Engineer: The target is an Asp23/Gls24 family envelope stress response protein from Nocardia. The site spans a helix, an adjoining loop and nearby strands, and the binder is a nanobody.

Target: MTSTVTDIASATAESAFEPPRLRTVDDVTVAALAVAAAREITGVMADAMAFARIRGNSVDLTVQLPIRYPMPVWQVAAVCRRHITERVRQRAGLAVRKMDIEVTALTVTPAARGRR

Starting nanobody: QVQLVESGGGSVQAGGSLRLSCAASGNFELLNNLGWFRQAPGKEREGVAALRRSRGKTYYADSVKGRFTVSLDNAKNTVYLQMNSLKPEDTALYYCAAGSSDTFSPDIDEDDYRYWGQGTQVTVSA

Structure prediction before any mutation:
Amino acid sequence: MTSTVTDIASATAESAFEPPRLRTVDDVTVAALAVAAAREITGVMADAMAFARIRGNSVDLTVQLPIRYPMPVWQVAAVCRRHITERVRQRAGLAVRKMDIEVTALTVTPAARGRR
Amino acid sequence: QVQLVESGGGSVQAGGSLRLSCAASGNFELLNNLGWFRQAPGKEREGVAALRRSRGKTYYADSVKGRFTVSLDNAKNTVYLQMNSLKPEDTALYYCAAGSSDTFSPDIDEDDYRYWGQGTQVTVSA
């Protein structure tokens, strides 16, 4: 089961001291930061993925968030949203304008592996 | 830090076929939008074909539907454009383009592509 959660409101202000910035910031670098941040959260599976569109000083993200059974999907997604937003601000200096999270639903029986 | 290098352009008679290749360096799996644009002399650059990895979908300009096929080979970090039944009006400089953005629109919009190749010339003679 896949769910999409859209968050239009995002924090744009730097809430702490000036975070370190990457020397070059492009869309695949931001996507990589988002994937790494998502994978740090307990319950997020290794095949998490993200895509980014940079818009000046902000970024739109799509995050594909596979969450392991029996984790609380809504809580994990909320933690991921906050964590990814902070990581992108800290490392890329970008405010997340929009983050669409597609949650892969937990299953009682794992999807068949080894099918091609 | 993505680099795109096209190859496969050249001259061909009308009705012929060509296959363009676009080798990508770095972060290929994070490139969601992979596509081809073309620009004929005196015309605006137009989207030709696109593949959106996250959606598993391909998109084509009406002028090339049924004749052109976009595909990718993840093991080779390469995007292809197979061009069949070529016409003189297909003559153009063809650009490989890529980006990370995600969109549901069937439009092949240049703003979704951050990385661009140098272009490869395709010339179709009558």
């Amino acid at each position: 089961m896949t769910s999409t959660v859209t968050d239009i409101a995002s924090a744009t202000a730097e809430s702490a001291f000036e975070p370190p910035r990457l020397r070059t910031v492009d869309d695949v670098t931001v996507a990589a930061l988002a994937v790494a941040a998502a994978r740090e959260i307990t319950g997020v599976m290794a095949d998490a993925m993200a895509f980014a569109r940079i818009r000046g000083n902000s970024v739109d993200l799509t995050v594909q968030l596979p969450i392991r059974y029996p984790m609380p999907v809504w809580q994990v997604a909320a933690v991921c949203r906050r964590h990814i937003t902070e990581r992108v601000r800290q490392r890329a200096g970008l405010a997340v304008r929009k983050m669409d999270i597609e949650v892969t639903a937990l299953t009682v029986t794992p999807a068949a592996r080894g099918r091609r | 830090q993505v680099q795109l290098v096209e190859s496969g352009g050249g001259s061909v008679q009308a009705g012929g076929s060509l296959r363009l290749s676009c080798a990508a360096s770095g972060n290929f799996e994070l490139l969601n939008n992979l596509g081809w644009f073309r620009q004929a002399p005196g015309k605006e650059r137009e989207g030709v074909a696109a593949l959106r990895r996250s959606r598993g979908k391909t998109y084509y300009a009406d002028s090339v539907k049924g004749r052109f096929t976009v595909s990718l080979d993840n093991a080779k970090n390469t995007v292809y454009l197979q061009m069949n039944s070529l016409k003189p009006e297909d003559t153009a400089l063809y650009y490989c383009a890529a980006g990370s953005s995600d969109t549901f629109s069937p439009d092949i919009d240049e703003d979704d592509y951050r990385y661009w190749g140098q272009g490869t010339q395709v010339t179709v003679s009558a």

Analyst: Every structure and binding outcome here is predicted, and none is measured. Numbering runs sequentially along each chain, without an antibody scheme. Initially, binder L30 rests on the target's helix, binder N32 and S54 meet target F51, and CDR3 hydrogen-bonds to target D26, D27 and the backbone of A52.

Engineer: Estimate whether E to D at position 29 with Y to N at position 115 improves, impairs or maintains binding.

Analyst: It likely impairs binding, and no reliable pose emerges. Binder E29 only grazes the target, but Y115 hydrogen-bonds to target D26 and D27 and covers V28. Asparagine may be too short for that, though neither mutation is isolated.

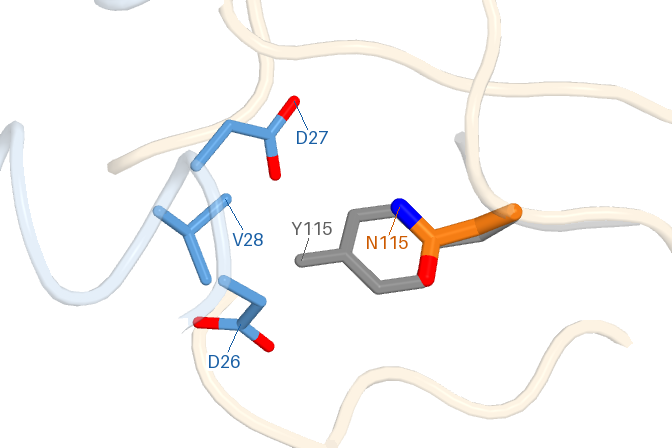
Y to N at position 115, overlaid on the earlier pose near target D26, D27 and V28, with the old side chain gray, the new orange and target residues blue. Here and below, any dashes link polar atoms that lie close in one sampled model; the text counts only contacts that most of the models share.

Engineer: Is N to F at position 32 with S to V at position 100 likely to make the binder stickier?

Analyst: No, likely less sticky, with no dependable pose. Binder N32 touches target F51, while S100 hydrogen-bonds to target D27 and A52. Larger, nonpolar side chains may crowd these spots, and valine lacks serine's hydroxyl.

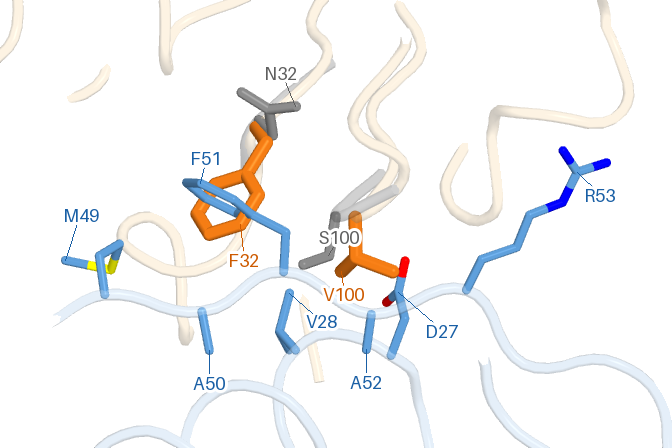
N to F at position 32 and S to V at position 100, overlaid on the earlier pose near target D27, F51 and A52.

Engineer: Is S to F at position 54 with D to P at position 102 bad news for binding?

Analyst: No, it's predicted to be good news, and this variant becomes the reference, the design to build on and beat. Binder F54 keeps target F51 and adds T62, Q64 and E102. Binder D102 meets only target T62, whereas proline also reaches F51, A52, R53 and D60. Binder D111 replaces D112 in a salt bridge to target R53. Either new ring could help by covering more of the strands.

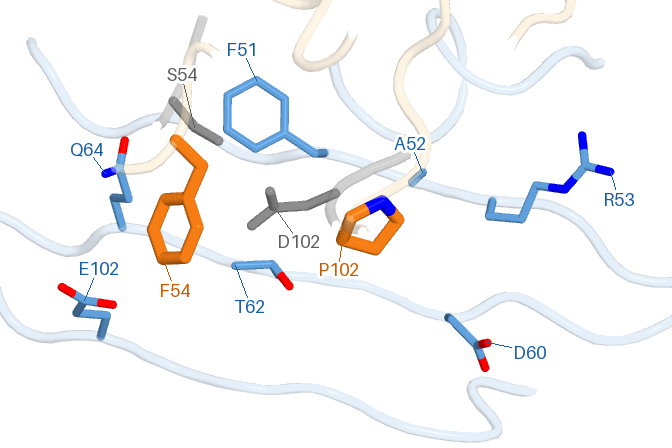
S to F at position 54 and D to P at position 102, with target F51, R53, T62 and Q64.

Engineer: Does the variant with E to F at position 29 and P to R at position 102 retain less affinity than the reference?

Analyst: Yes, far less is predicted, and its placement is uncertain. Binder E29 has little contact to lose, but arginine replaces the compact proline with a long, positive side chain that target R53 may repel.

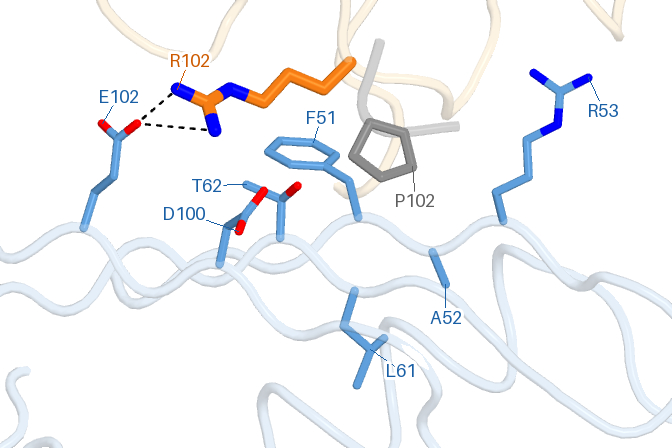
P to R at position 102, with target F51, R53 and T62.

Engineer: What's P to K at position 102 with Y to G at position 115 likely to do to binding?

Analyst: Likely diminish it greatly, leaving no trustworthy pose. Lysine would also bring positive charge near target R53, and glycine has no side chain to replace tyrosine against target D26 and V28.

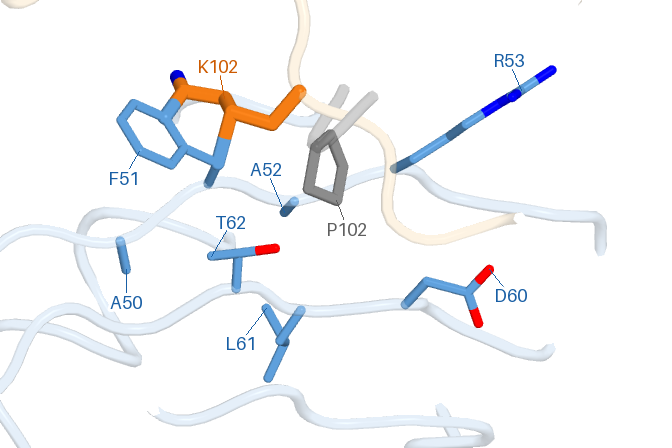
P to K at position 102, with target F51, R53 and D60.

Engineer: Estimate how F to N at position 54 with R to L at position 55 affects binding.

Analyst: It likely impairs binding severely, and the complex is unresolved. The mutations remove the binder's ring from target F51, T62 and Q64, along with the charge pairing binder R55 with target E102. Their effects can't be separated.

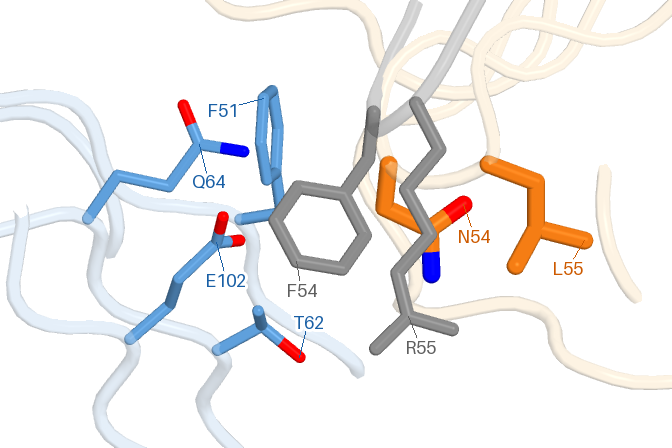
F to N at position 54 and R to L at position 55, with target F51, Q64 and E102.

Engineer: Are N to R at position 32, F to N at position 54 and Y to W at position 115 likely to make it stickier?

Analyst: No, likely far less sticky, without a convincing pose. Both binder N32 and F54 lie against target F51, where arginine may be too long. Tryptophan is aromatic but lacks the hydroxyl that may underlie tyrosine's bond to target D26.

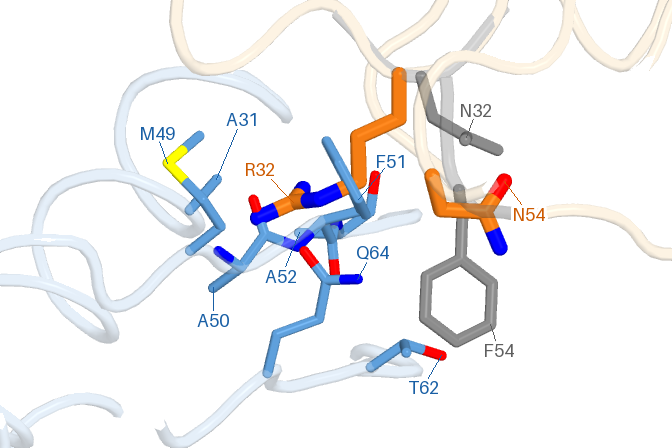
N to R at position 32 and F to N at position 54, overlaid on the earlier pose near target M49, F51 and T62.

Engineer: Are L to M at position 31, N to Y at position 32 and S to G at position 101 bad news?

Analyst: Yes, very bad news for predicted binding, with no settled pose. Binder L31 only brushes the target. Tyrosine may crowd target F51, while glycine could loosen the binder backbone that pairs with target A52.

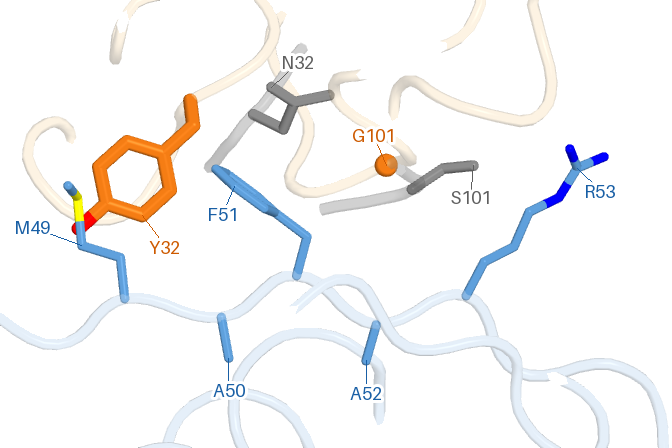
N to Y at position 32 and S to G at position 101, with target F51, A52 and R53.

Engineer: Does N to F at position 32 with S to I at position 100 leave less affinity than the reference has?

Analyst: Yes, much less is expected, and the docking is unclear. Binder S100 hydrogen-bonds to the backbone of target A52. A branched side chain there and a ring beside target F51 may again be too bulky.

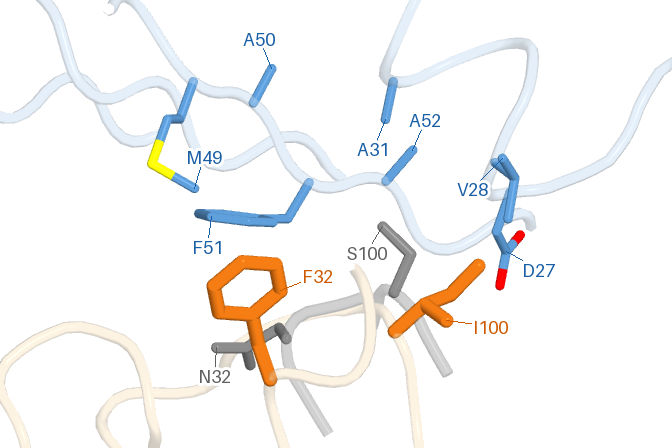
N to F at position 32 and S to I at position 100, with target D27, F51 and A52.

Engineer: What's F to S at position 54 with T to D at position 103 likely to do?

Analyst: Likely enhance binding, making this the new reference. The contacts don't explain it well: binder S54 keeps only target F51, and binder S101 loses its backbone bond to target A52. Binder T103 has no steady contact, while aspartate just reaches target R55, so charge attraction may contribute.

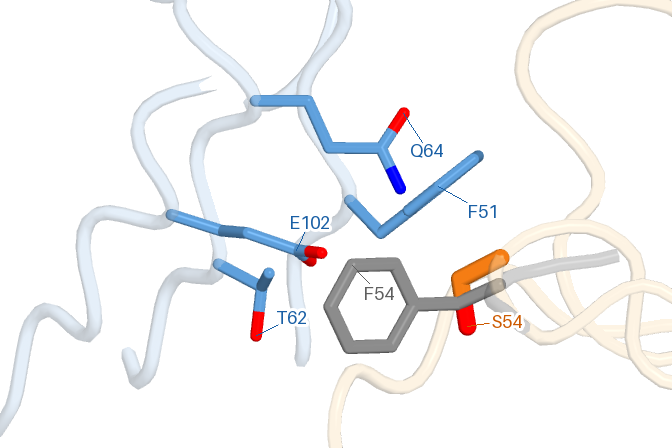
F to S at position 54, with target F51, T62, Q64 and E102.

Engineer: Estimate the effect of S to N at position 101 with D to E at position 107.

Analyst: It likely impairs binding, for no reason evident in the contacts. Binder residue 101 leans on target R53 either way, and neither acid at 107 engages the target steadily.

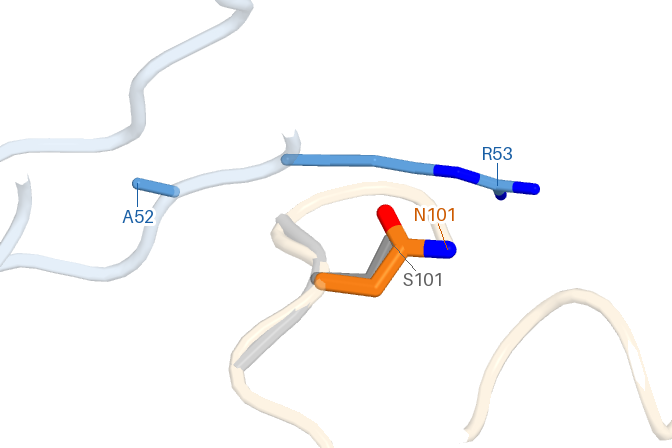
S to N at position 101, with target A52 and R53.

Engineer: Is G to S at position 99 with S to N at position 101 likely to make it stickier?

Analyst: Yes, likely stickier, and both mutations enter the reference. Binder S99 makes a new, faint contact with target D27. Backbone hydrogen bonds return from binder N101 to target A52 and from binder S100 to target D27, although binder D111 loses its salt bridge. Replacing flexible glycine may steady the loop, and the previous variant suggests that N101 is no guarantee of a gain.

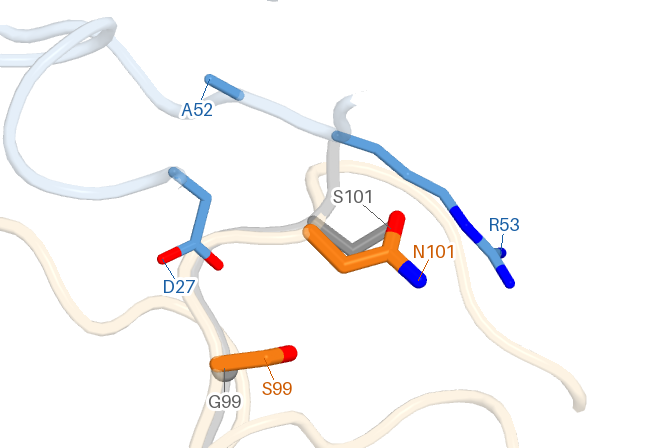
G to S at position 99 and S to N at position 101, with target D27, A52 and R53.

Engineer: Does the variant with E to R at position 29, D to E at position 107 and R to V at position 114 retain less affinity?

Analyst: No, it's predicted to hold more and becomes the reference. Binder residue 29 eases off target M49 as binder L30 settles onto it. Binder residue 114 trades contact with target D26 for a light touch on D27, and 107 still has no steady partner. Leucine against methionine is a plausible hydrophobic gain, but no single mutation earns the credit.

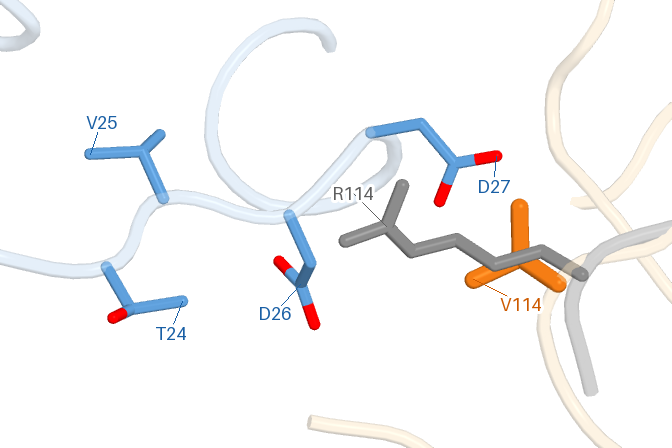
R to V at position 114, with target D26 and D27.

Engineer: Are L to F at position 30, N to T at position 101 and P to F at position 102 bad news?

Analyst: Yes, predicted binding falls. Binder F30 adds target V35 to leucine's contacts, but T101 loses the backbone bond to target A52, and F102 leaves target A52 and R53 for T62 while keeping F51. Poorer strand pairing may outweigh the extra helix contact.

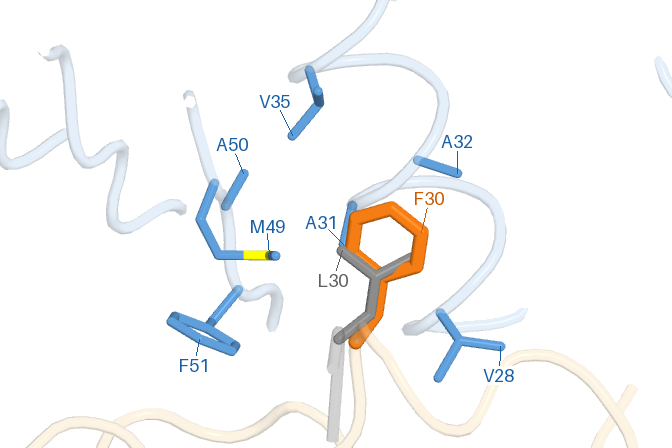
L to F at position 30, with target V28, A31, A32, V35 and M49.

Engineer: What's L to Q at position 31 with N to T at position 32 likely to do?

Analyst: Likely diminish binding sharply, with no credible pose. In the reference, binder L31 lies on target V28, a nonpolar surface that glutamine may suit poorly. Branched threonine may also fit target F51 less well than asparagine.

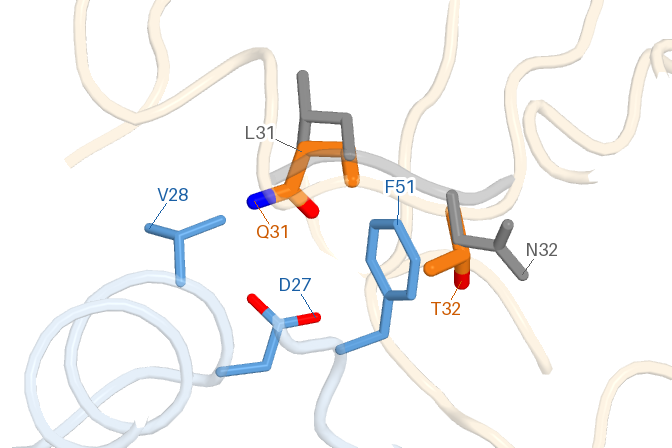
L to Q at position 31 and N to T at position 32, overlaid on the earlier pose near target V28 and F51.

Engineer: Which design comes out best?

Analyst: The reference that introduces binder R29, E107 and V114, and inherits S99, N101, P102 and D103. It is predicted to bind far better than the start, with a confidently modelled interface.

Final nanobody: QVQLVESGGGSVQAGGSLRLSCAASGNFRLLNNLGWFRQAPGKEREGVAALRRSRGKTYYADSVKGRFTVSLDNAKNTVYLQMNSLKPEDTALYYCAASSNPDFSPEIDEDDYVYWGQGTQVTVSA

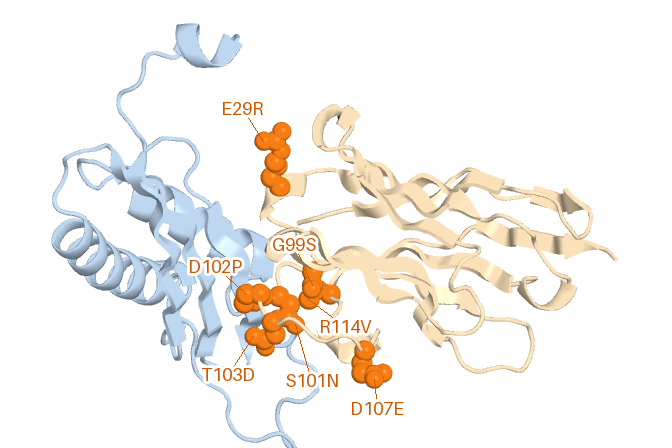
The final complex, with the target pale blue, the binder pale orange and side chains that differ from the start as orange spheres.

Engineer: What does this target want from a binder?

Analyst: The predictions favor leucines at binder positions 30 and 31 over the hydrophobic patch around target V28, and tyrosine at 115, which covers that valine while bonding to target D26 and D27. Along the strand, they favor small, polar binder S100 and N101, whose backbones pair with target A52, and compact binder N32, S54 and P102 around target F51. Acidic binder D103 and D112 form salt bridges with target R53, although D103 also sits near the like charge of target D60.

They disfavor bulk at binder positions 32 and 100, positive charge at 102, and replacing Y115. Those mutations all come with others, so each warning remains an inference.